The target was an SDR family NAD(P)-dependent oxidoreductase from Bacillus, or possibly one domain of it: MMNFQHKTVIITGAANGIGEAIACGYAKEGARVVLADIDEEKGKRLEEQLRKESYEVYFIKTDVKQEKDIQRLMSFAAEHCKTIDIFIWQ

The site combined a helical face, running from target E67 to E79, with a loop and strand from K82 to W89.

The starting binder was a nanobody, numbered here sequentially rather than by an antibody scheme: QLQLVESGGGLVQAGGSLRLSCTASGSYLIMGWFRQGPGKEREFVASIFSSSGSTYYADSVKGRFTISRDNAKNTLYLQMNSLKSEDTAVYYCAALGSPGGPILTLHWGKGTRVTVSS

This is the structural model for those sequences.
């Protein structure tokens, strides 16, 4: 089911239980998913797991308290993915 | 919907200056400028945060471009000085904002063309 094909979804807090569930859900719907979390180990592991399922997923280490990190996240998505259709801010 | 209207593009000689404007119809977390040159990918130029006013620049434009805003007019400016032929591009205003609720979306203007002749 590809309700989000060609859509880009950014999820902050993506390495936690709720964020991970949201990321997996959008990936299964065909979205390009950007995982944003400060936990690099968990984030990279989730990225690897989802890529093994052939989903288009990227991890960006992000401290949501730091505006510089949010700017970098936006720039990555806009440049690499062209769009941001959903940006989930937690 | 957050709507973005750009203006100020045009033809300018290398070494010259231009100022771009973008008027937003709503609230945003971040506004900024991206550009796409001939045969190139869209790239980040500069941005500004709504609450703090903090600014960020791509390395290629630091020292030459200045982003600013007029909150009363909800208008974003990009002052472009010391222009180079490499700066030739369609410049897009962009905003990460919400029409309402907790979900943010990246909104784009239609773009304004800047041509730098050598």
């Amino acid at each position: 089911m590809m309700n989000f094909q060609h859509k880009t979804v950014i999820i902050t807090g993506a390495a936690n239980g709720i964020g991970e569930a949201i990321a997996c859900g959008y990936a299964k719907e065909g979205a390009r998913v950007v995982l944003a979390d400060i936990d690099e180990e968990k984030g990279k592991r989730l990225e690897e797991q989802l890529r093994k399922e052939s989903y288009e997923v990227y991890f960006i280490k992000t401290d949501v308290k730091q505006e510089k990190d949010i700017q970098r996240l936006m720039s990555f998505a806009a440049e690499h993915c062209k769009t941001i259709d959903i940006f989930i801010w937690q | 919907q957050l709507q973005l209207v750009e203006s100020g593009g045009g033809l300018v000689q290398a070494g010259g200056s231009l100022r771009l404007s973008c008027t937003a119809s709503g609230s945003y977390l971040i506004m900024g400028w991206f550009r796409q040159g001939p045969g190139k990918e869209r790239e980040f130029v500069a941005s500004i945060f709504s609450s703090s006013g903090s600014t960020y620049y791509a390395d290629s434009v630091k020292g030459r471009f200045t982003i600013s805003r007029d909150n009363a007019k909800n208008t974003l400016y990009l002052q472009m000085n010391s222009l180079k032929s490499e700066d030739t591009a369609v410049y897009y205003c962009a905003a990460l904002g919400s029409p309402g609720g907790p979900i943010l979306t990246l909104h784009w203007g239609k773009g304004t063309r800047v041509t730098v002749s050598s």

Binder I30, F34, F44, F49 and Y56 lay against the target helix, while binder S47 hydrogen-bonded to target Q71, and binder S52 and S54 to target E67. Binder positions 103 to 106 followed the target's loop and strand. Nothing was measured in a lab: every structure and outcome came from computational prediction. Each variant was compared with its parent, the best design up to that point.

## Variant 1

Changing binder I to L at position 30, L to E at 104 and T to S at 105 was predicted to be severely damaging. In the parent, I30 touched target M74, L104 target F87, and T105 target D85. The variant could not be placed reliably on the target. A charge beside F87 may have been costly, but that change was not isolated.

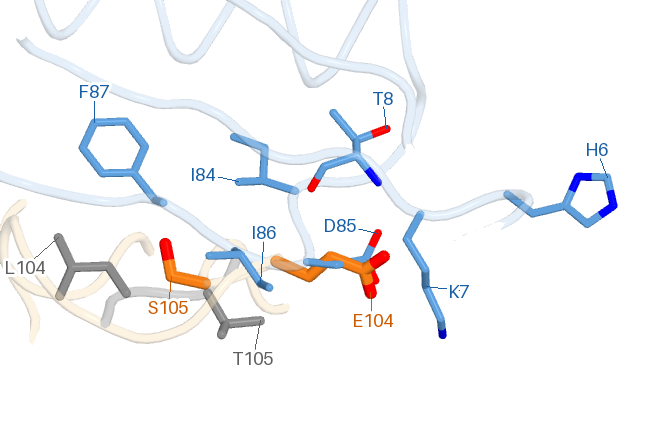
L to E at 104 and T to S at 105 are overlaid on the parent's pose near target D85 and F87, with old side chains gray, new ones orange and target residues blue. Dashes in these pictures mark polar contacts in a single prediction; only those that persist from model to model count as bonds in the text.

## Variant 2

With L to Y at position 29, Y to F at 56 and L to F at 106, computed binding went up. Y29 stayed against target W89, and F56 added target E67 to its contacts with K68 and Q71. F106 left target A78 for M74, and its backbone hydrogen bond moved from target I84 to D85. Binder W108 gained a hydrogen bond to the target I84 backbone, although binder F34 and F49 lost some helix contacts. The larger ring at 106 may have fitted better between helix and loop. All three changes were carried forward.

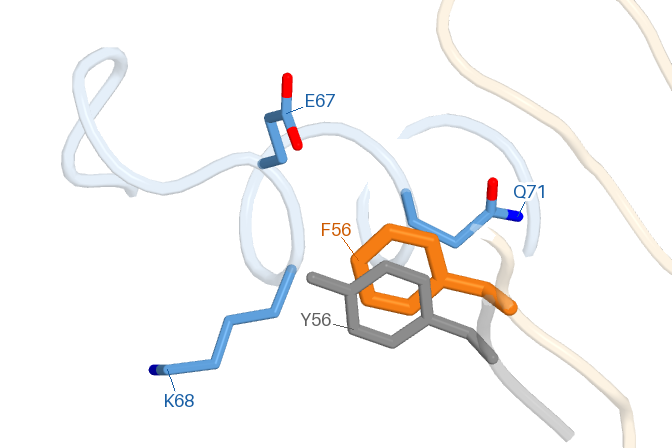
Y to F at 56 is shown with target E67, K68 and Q71.

## Variant 3

The predicted effect of S to V at position 54 and F to R at 56 was strongly negative. No dependable complex emerged. Valine could not supply serine's hydrogen bond to target E67, and arginine may have been repelled by target K68, where the ring had rested.

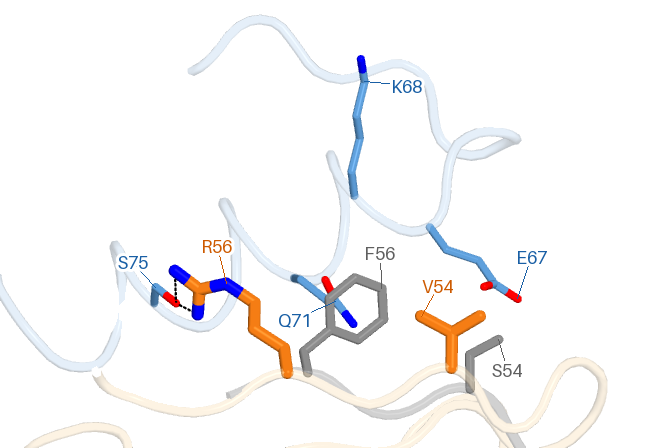
S to V at 54 and F to R at 56 appear with target E67, K68 and Q71.

## Variant 4

Next came S to R at position 47, F to L at 49 and P to I at 102, and the modelled interaction got much weaker. S47 had hydrogen-bonded to target Q71, F49 had covered target E67 and I70, and P102 had made a backbone bond with target W89. The new arrangement was uncertain, though arginine may have been too large for serine's place.

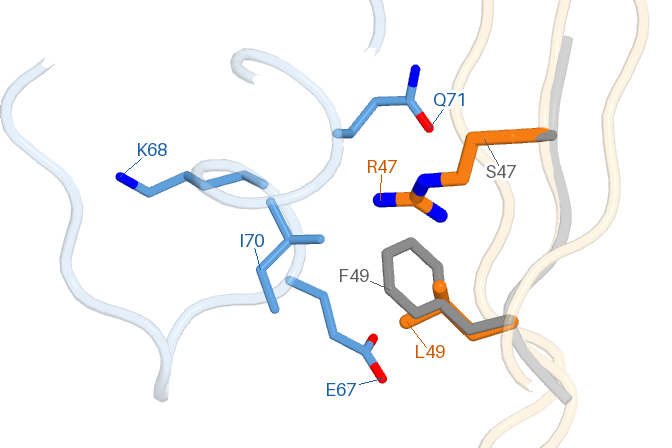
S to R at 47 and F to L at 49 are overlaid on the parent's pose near target E67, I70 and Q71.

## Variant 5

S to G at position 54, F to E at 56 and P to W at 102 were together predicted to be highly deleterious. The binder found no convincing placement. As in variant 3, the hydroxyl facing target E67 and the ring against target K68 and Q71 were both removed, suggesting a shared cause.

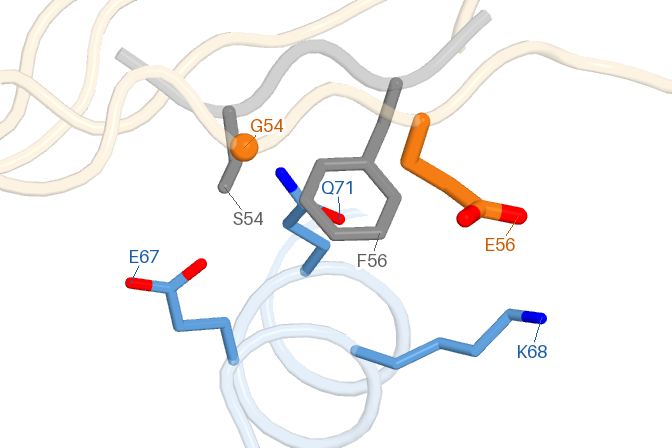
S to G at 54 and F to E at 56 are shown with target E67, K68 and Q71.

## Variant 6

Computed binding fell sharply with Y to F at position 29, S to G at 50 and F to Y at 56. The parent's rings had touched target W89 and the helix, whereas S50 had no consistent partner. Glycine may have loosened the binder loop, but the complex was too uncertain to tell.

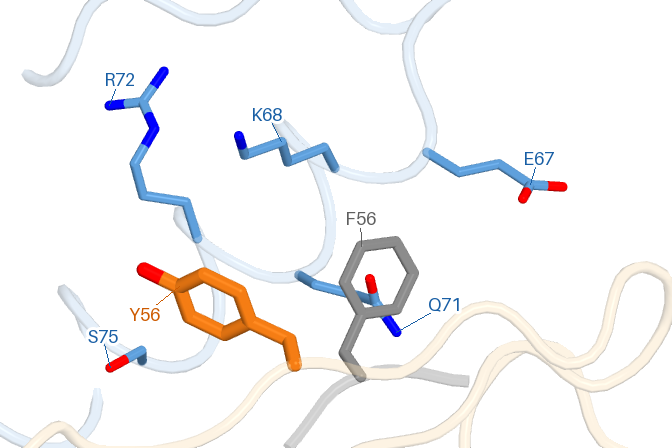
F to Y at 56 appears with target E67, K68 and Q71.

## Variant 7

Reverting Y to L at position 29 and F to Y at 56 was predicted to be very damaging. No reliable complex remained, although these same residues had contacted target W89, K68 and Q71 in the starting design. The contacts did not explain this, but F106 alone evidently could not reproduce the gain of variant 2.

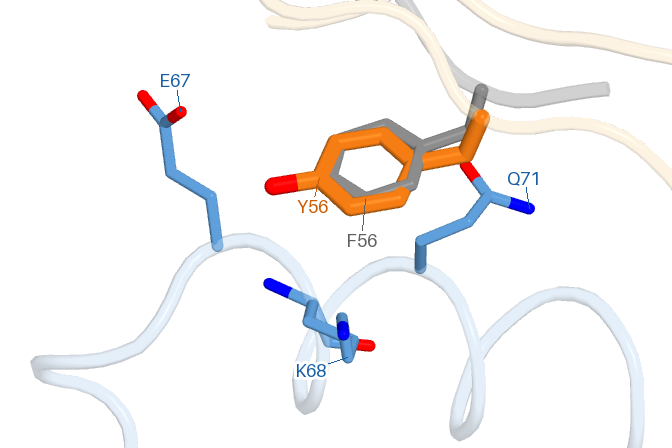
F to Y at 56 is drawn beside target E67, K68 and Q71.

## Variant 8

With S to W at position 52 and T to K at 105, the modelled interaction got weaker. W52 only grazed target E67, where serine had made a hydrogen bond. K105, like threonine before it, hardly reached target D85, so the lost bond seemed the likelier cause.

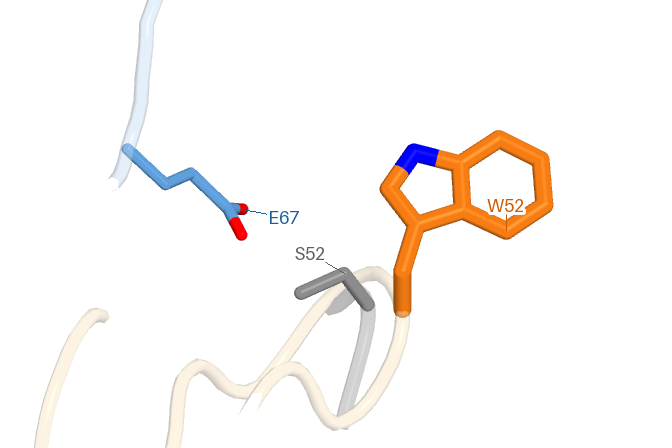
S to W at 52 is shown with target E67.

## Variant 9

P to V at position 102 and L to Y at 104 were predicted to be roughly neutral. Their backbone hydrogen bonds to target W89 and F87 survived, perhaps explaining the tolerance, and Y104 still leaned on W89. Binder L96 replaced I30 against target M74, and binder W108 lost its bond to target I84. The parent was retained.

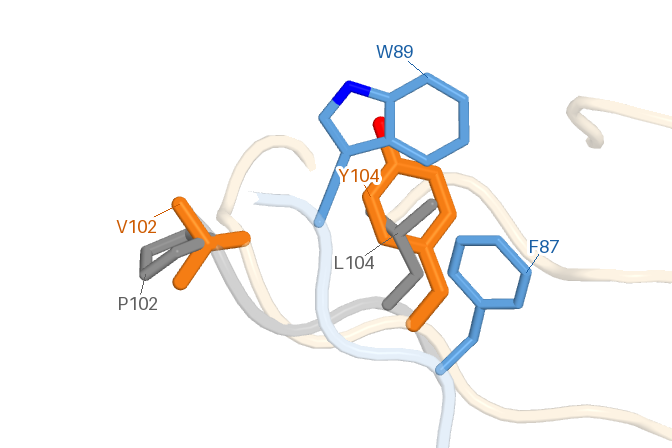
P to V at 102 and L to Y at 104 appear with target F87 and W89.

## Variant 10

For S to R at position 54 and F to Y at 106, the predicted effect was strongly negative. S54 had bonded to target E67, and F106 had sat among target M74, I84 and D85. The new contacts were unresolved; arginine's bulk, or a hydroxyl in those largely nonpolar surroundings, may have interfered.

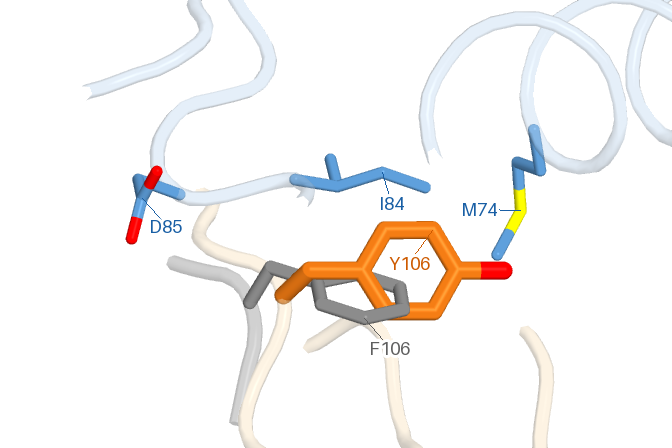
F to Y at 106 is overlaid on the parent's pose near target M74, I84 and D85.

## Variant 11

With P to R at position 99 and L to V at 104, the modelled interaction got much stronger. Proline had lacked a steady partner, but R99 lay against target W89, possibly pairing its positive charge with the aromatic ring. V104 kept the backbone bond to target F87 and the contact with W89, while binder W108 reached target T83. Both changes entered the parent, with their separate shares unknown.

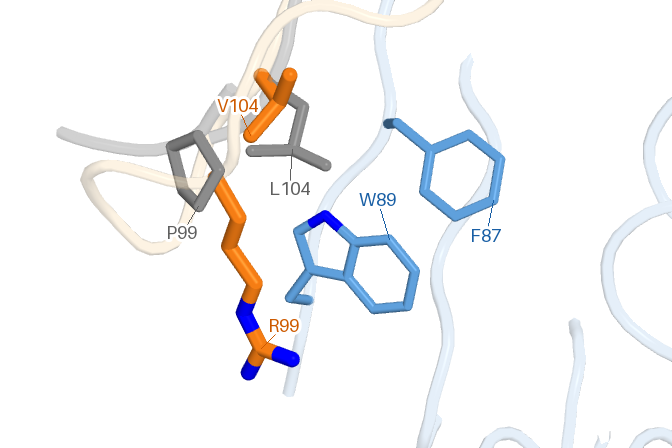
P to R at 99 and L to V at 104 are shown with target F87 and W89.

## Variant 12

P to A at position 102 and F to I at 106 sent computed binding far down. The old residues had made backbone bonds with target W89 and D85, respectively, and the variant had no trustworthy placement. Losing proline's rigidity or the ring against target M74 may have unsettled that pairing.

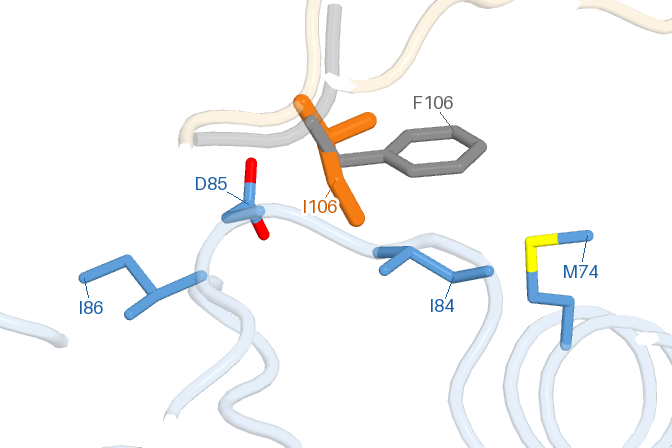
F to I at 106 is overlaid on the parent's pose near target M74, I84 and D85.

## Variant 13

S to D at position 54 and T to R at 105 were predicted to be advantageous. D54 touched target E67, replacing a hydrogen bond with a close approach of like charges, and R105 merely brushed target D85 and I86. These contacts did not explain the gain, although longer-range attraction between R105 and D85 was possible. Both changes were kept.

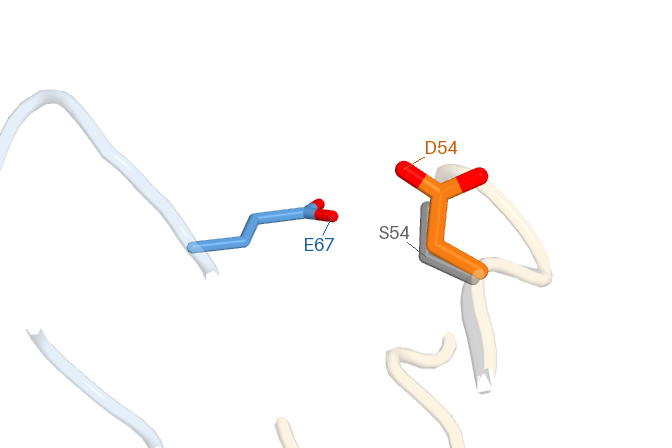
S to D at 54 appears with target E67.

## Variant 14

The modelled interaction weakened greatly with F to R at position 49 and R to M at 99. These removed the ring against target E67 and I70 and the arginine against target W89. Either loss could have mattered, and no clear binding arrangement remained to distinguish them.

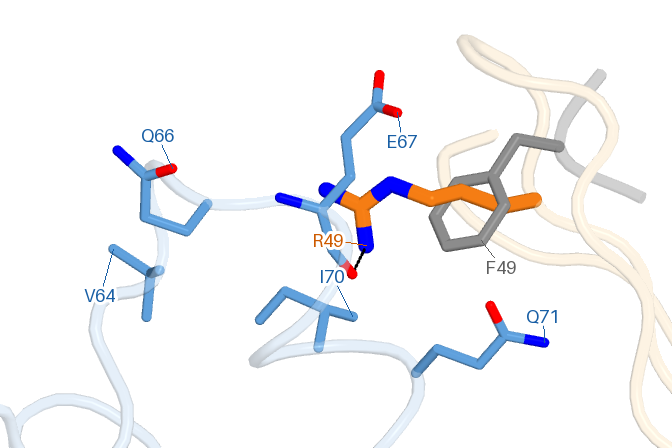
F to R at 49 is shown with target E67, I70 and Q71.

## Variant 15

S to H at position 52 and L to M at 96 were predicted to be strongly deleterious. S52 had bonded to target E67, and L96 had rested on target F87. The new contacts were uncertain, but alongside variant 8 the result hinted that bulky rings suited position 52 poorly.

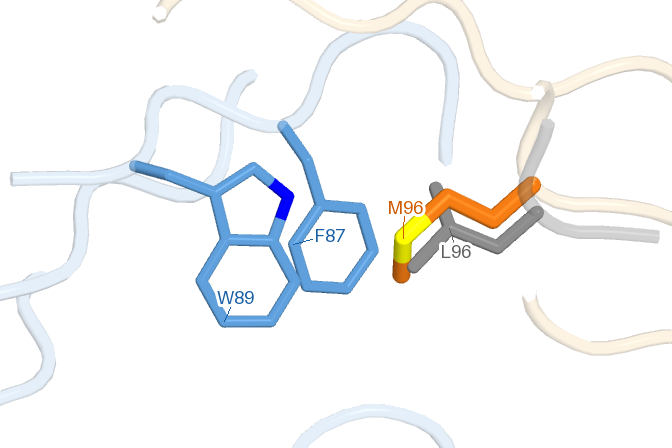
L to M at 96 is drawn with target F87 and W89.

## Variant 16

Computed binding dropped steeply with Y to R at position 29 and I to T at 103. Y29 had spanned target I70 and W89, while I103 had lightly touched target Y26 and I86 to I88. The binder could no longer be positioned with confidence, perhaps because both replacements were too polar for those neighbors.

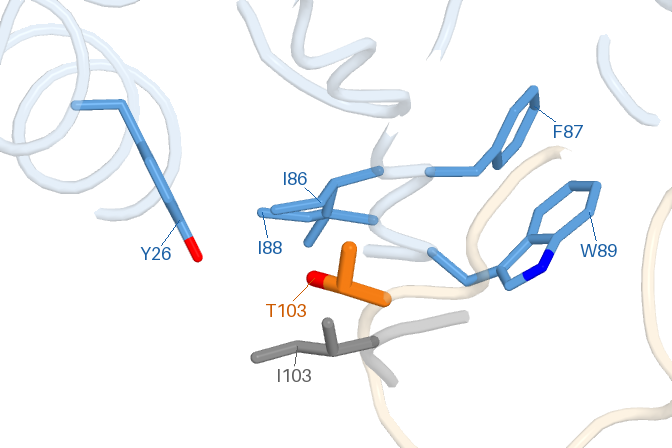
I to T at 103 is overlaid on the parent's pose near target Y26, I86, F87 and I88.

## The resulting design

The best design was variant 13, predicted to bind far better than the start: QLQLVESGGGLVQAGGSLRLSCTASGSYYIMGWFRQGPGKEREFVASIFSSSGDTFYADSVKGRFTISRDNAKNTLYLQMNSLKSEDTAVYYCAALGSRGGPIVRFHWGKGTRVTVSS

It carried L to Y at position 29, S to D at 54, Y to F at 56, P to R at 99, L to V at 104, T to R at 105 and L to F at 106.

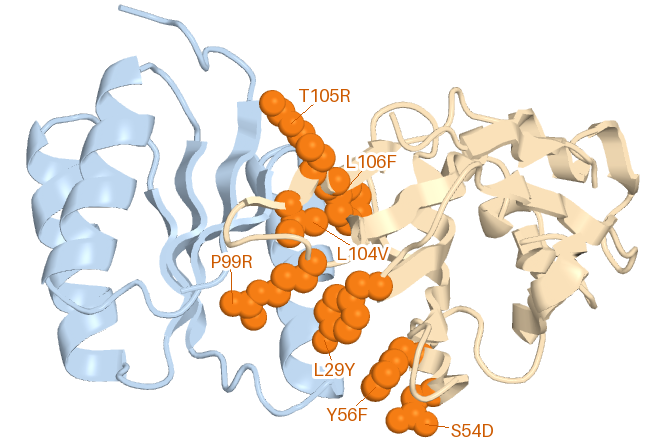
The whole final complex is shown with the target pale blue, the binder pale orange and side chains that differ from the start as orange spheres.

The predictions favored a binder that held both the target's helix and its strand. On the helix, that meant hydrophobic side chains at binder positions 30, 34, 44, 49 and 56, mostly aromatic, with small hydrogen-bonding serines at 47 and 52 facing target Q71 and E67. Along the loop and strand, it meant backbone bonds from binder 102, 104 and 106 to target W89, F87 and D85, with phenylalanine at 106 and binder W108 against target T83 and I84. Around target W89, the favored binder residues were tyrosine at 29, arginine at 99 and an uncharged, largely hydrophobic side chain at 104.

The predictions disfavored variants with charges at binder 29, 47, 49, 56 or 104, bulky rings at 52, or tyrosine or isoleucine at 106. Simply placing arginine near target E67 was not rewarded. Because every variant combined changes, these preferences remained inferences from combinations.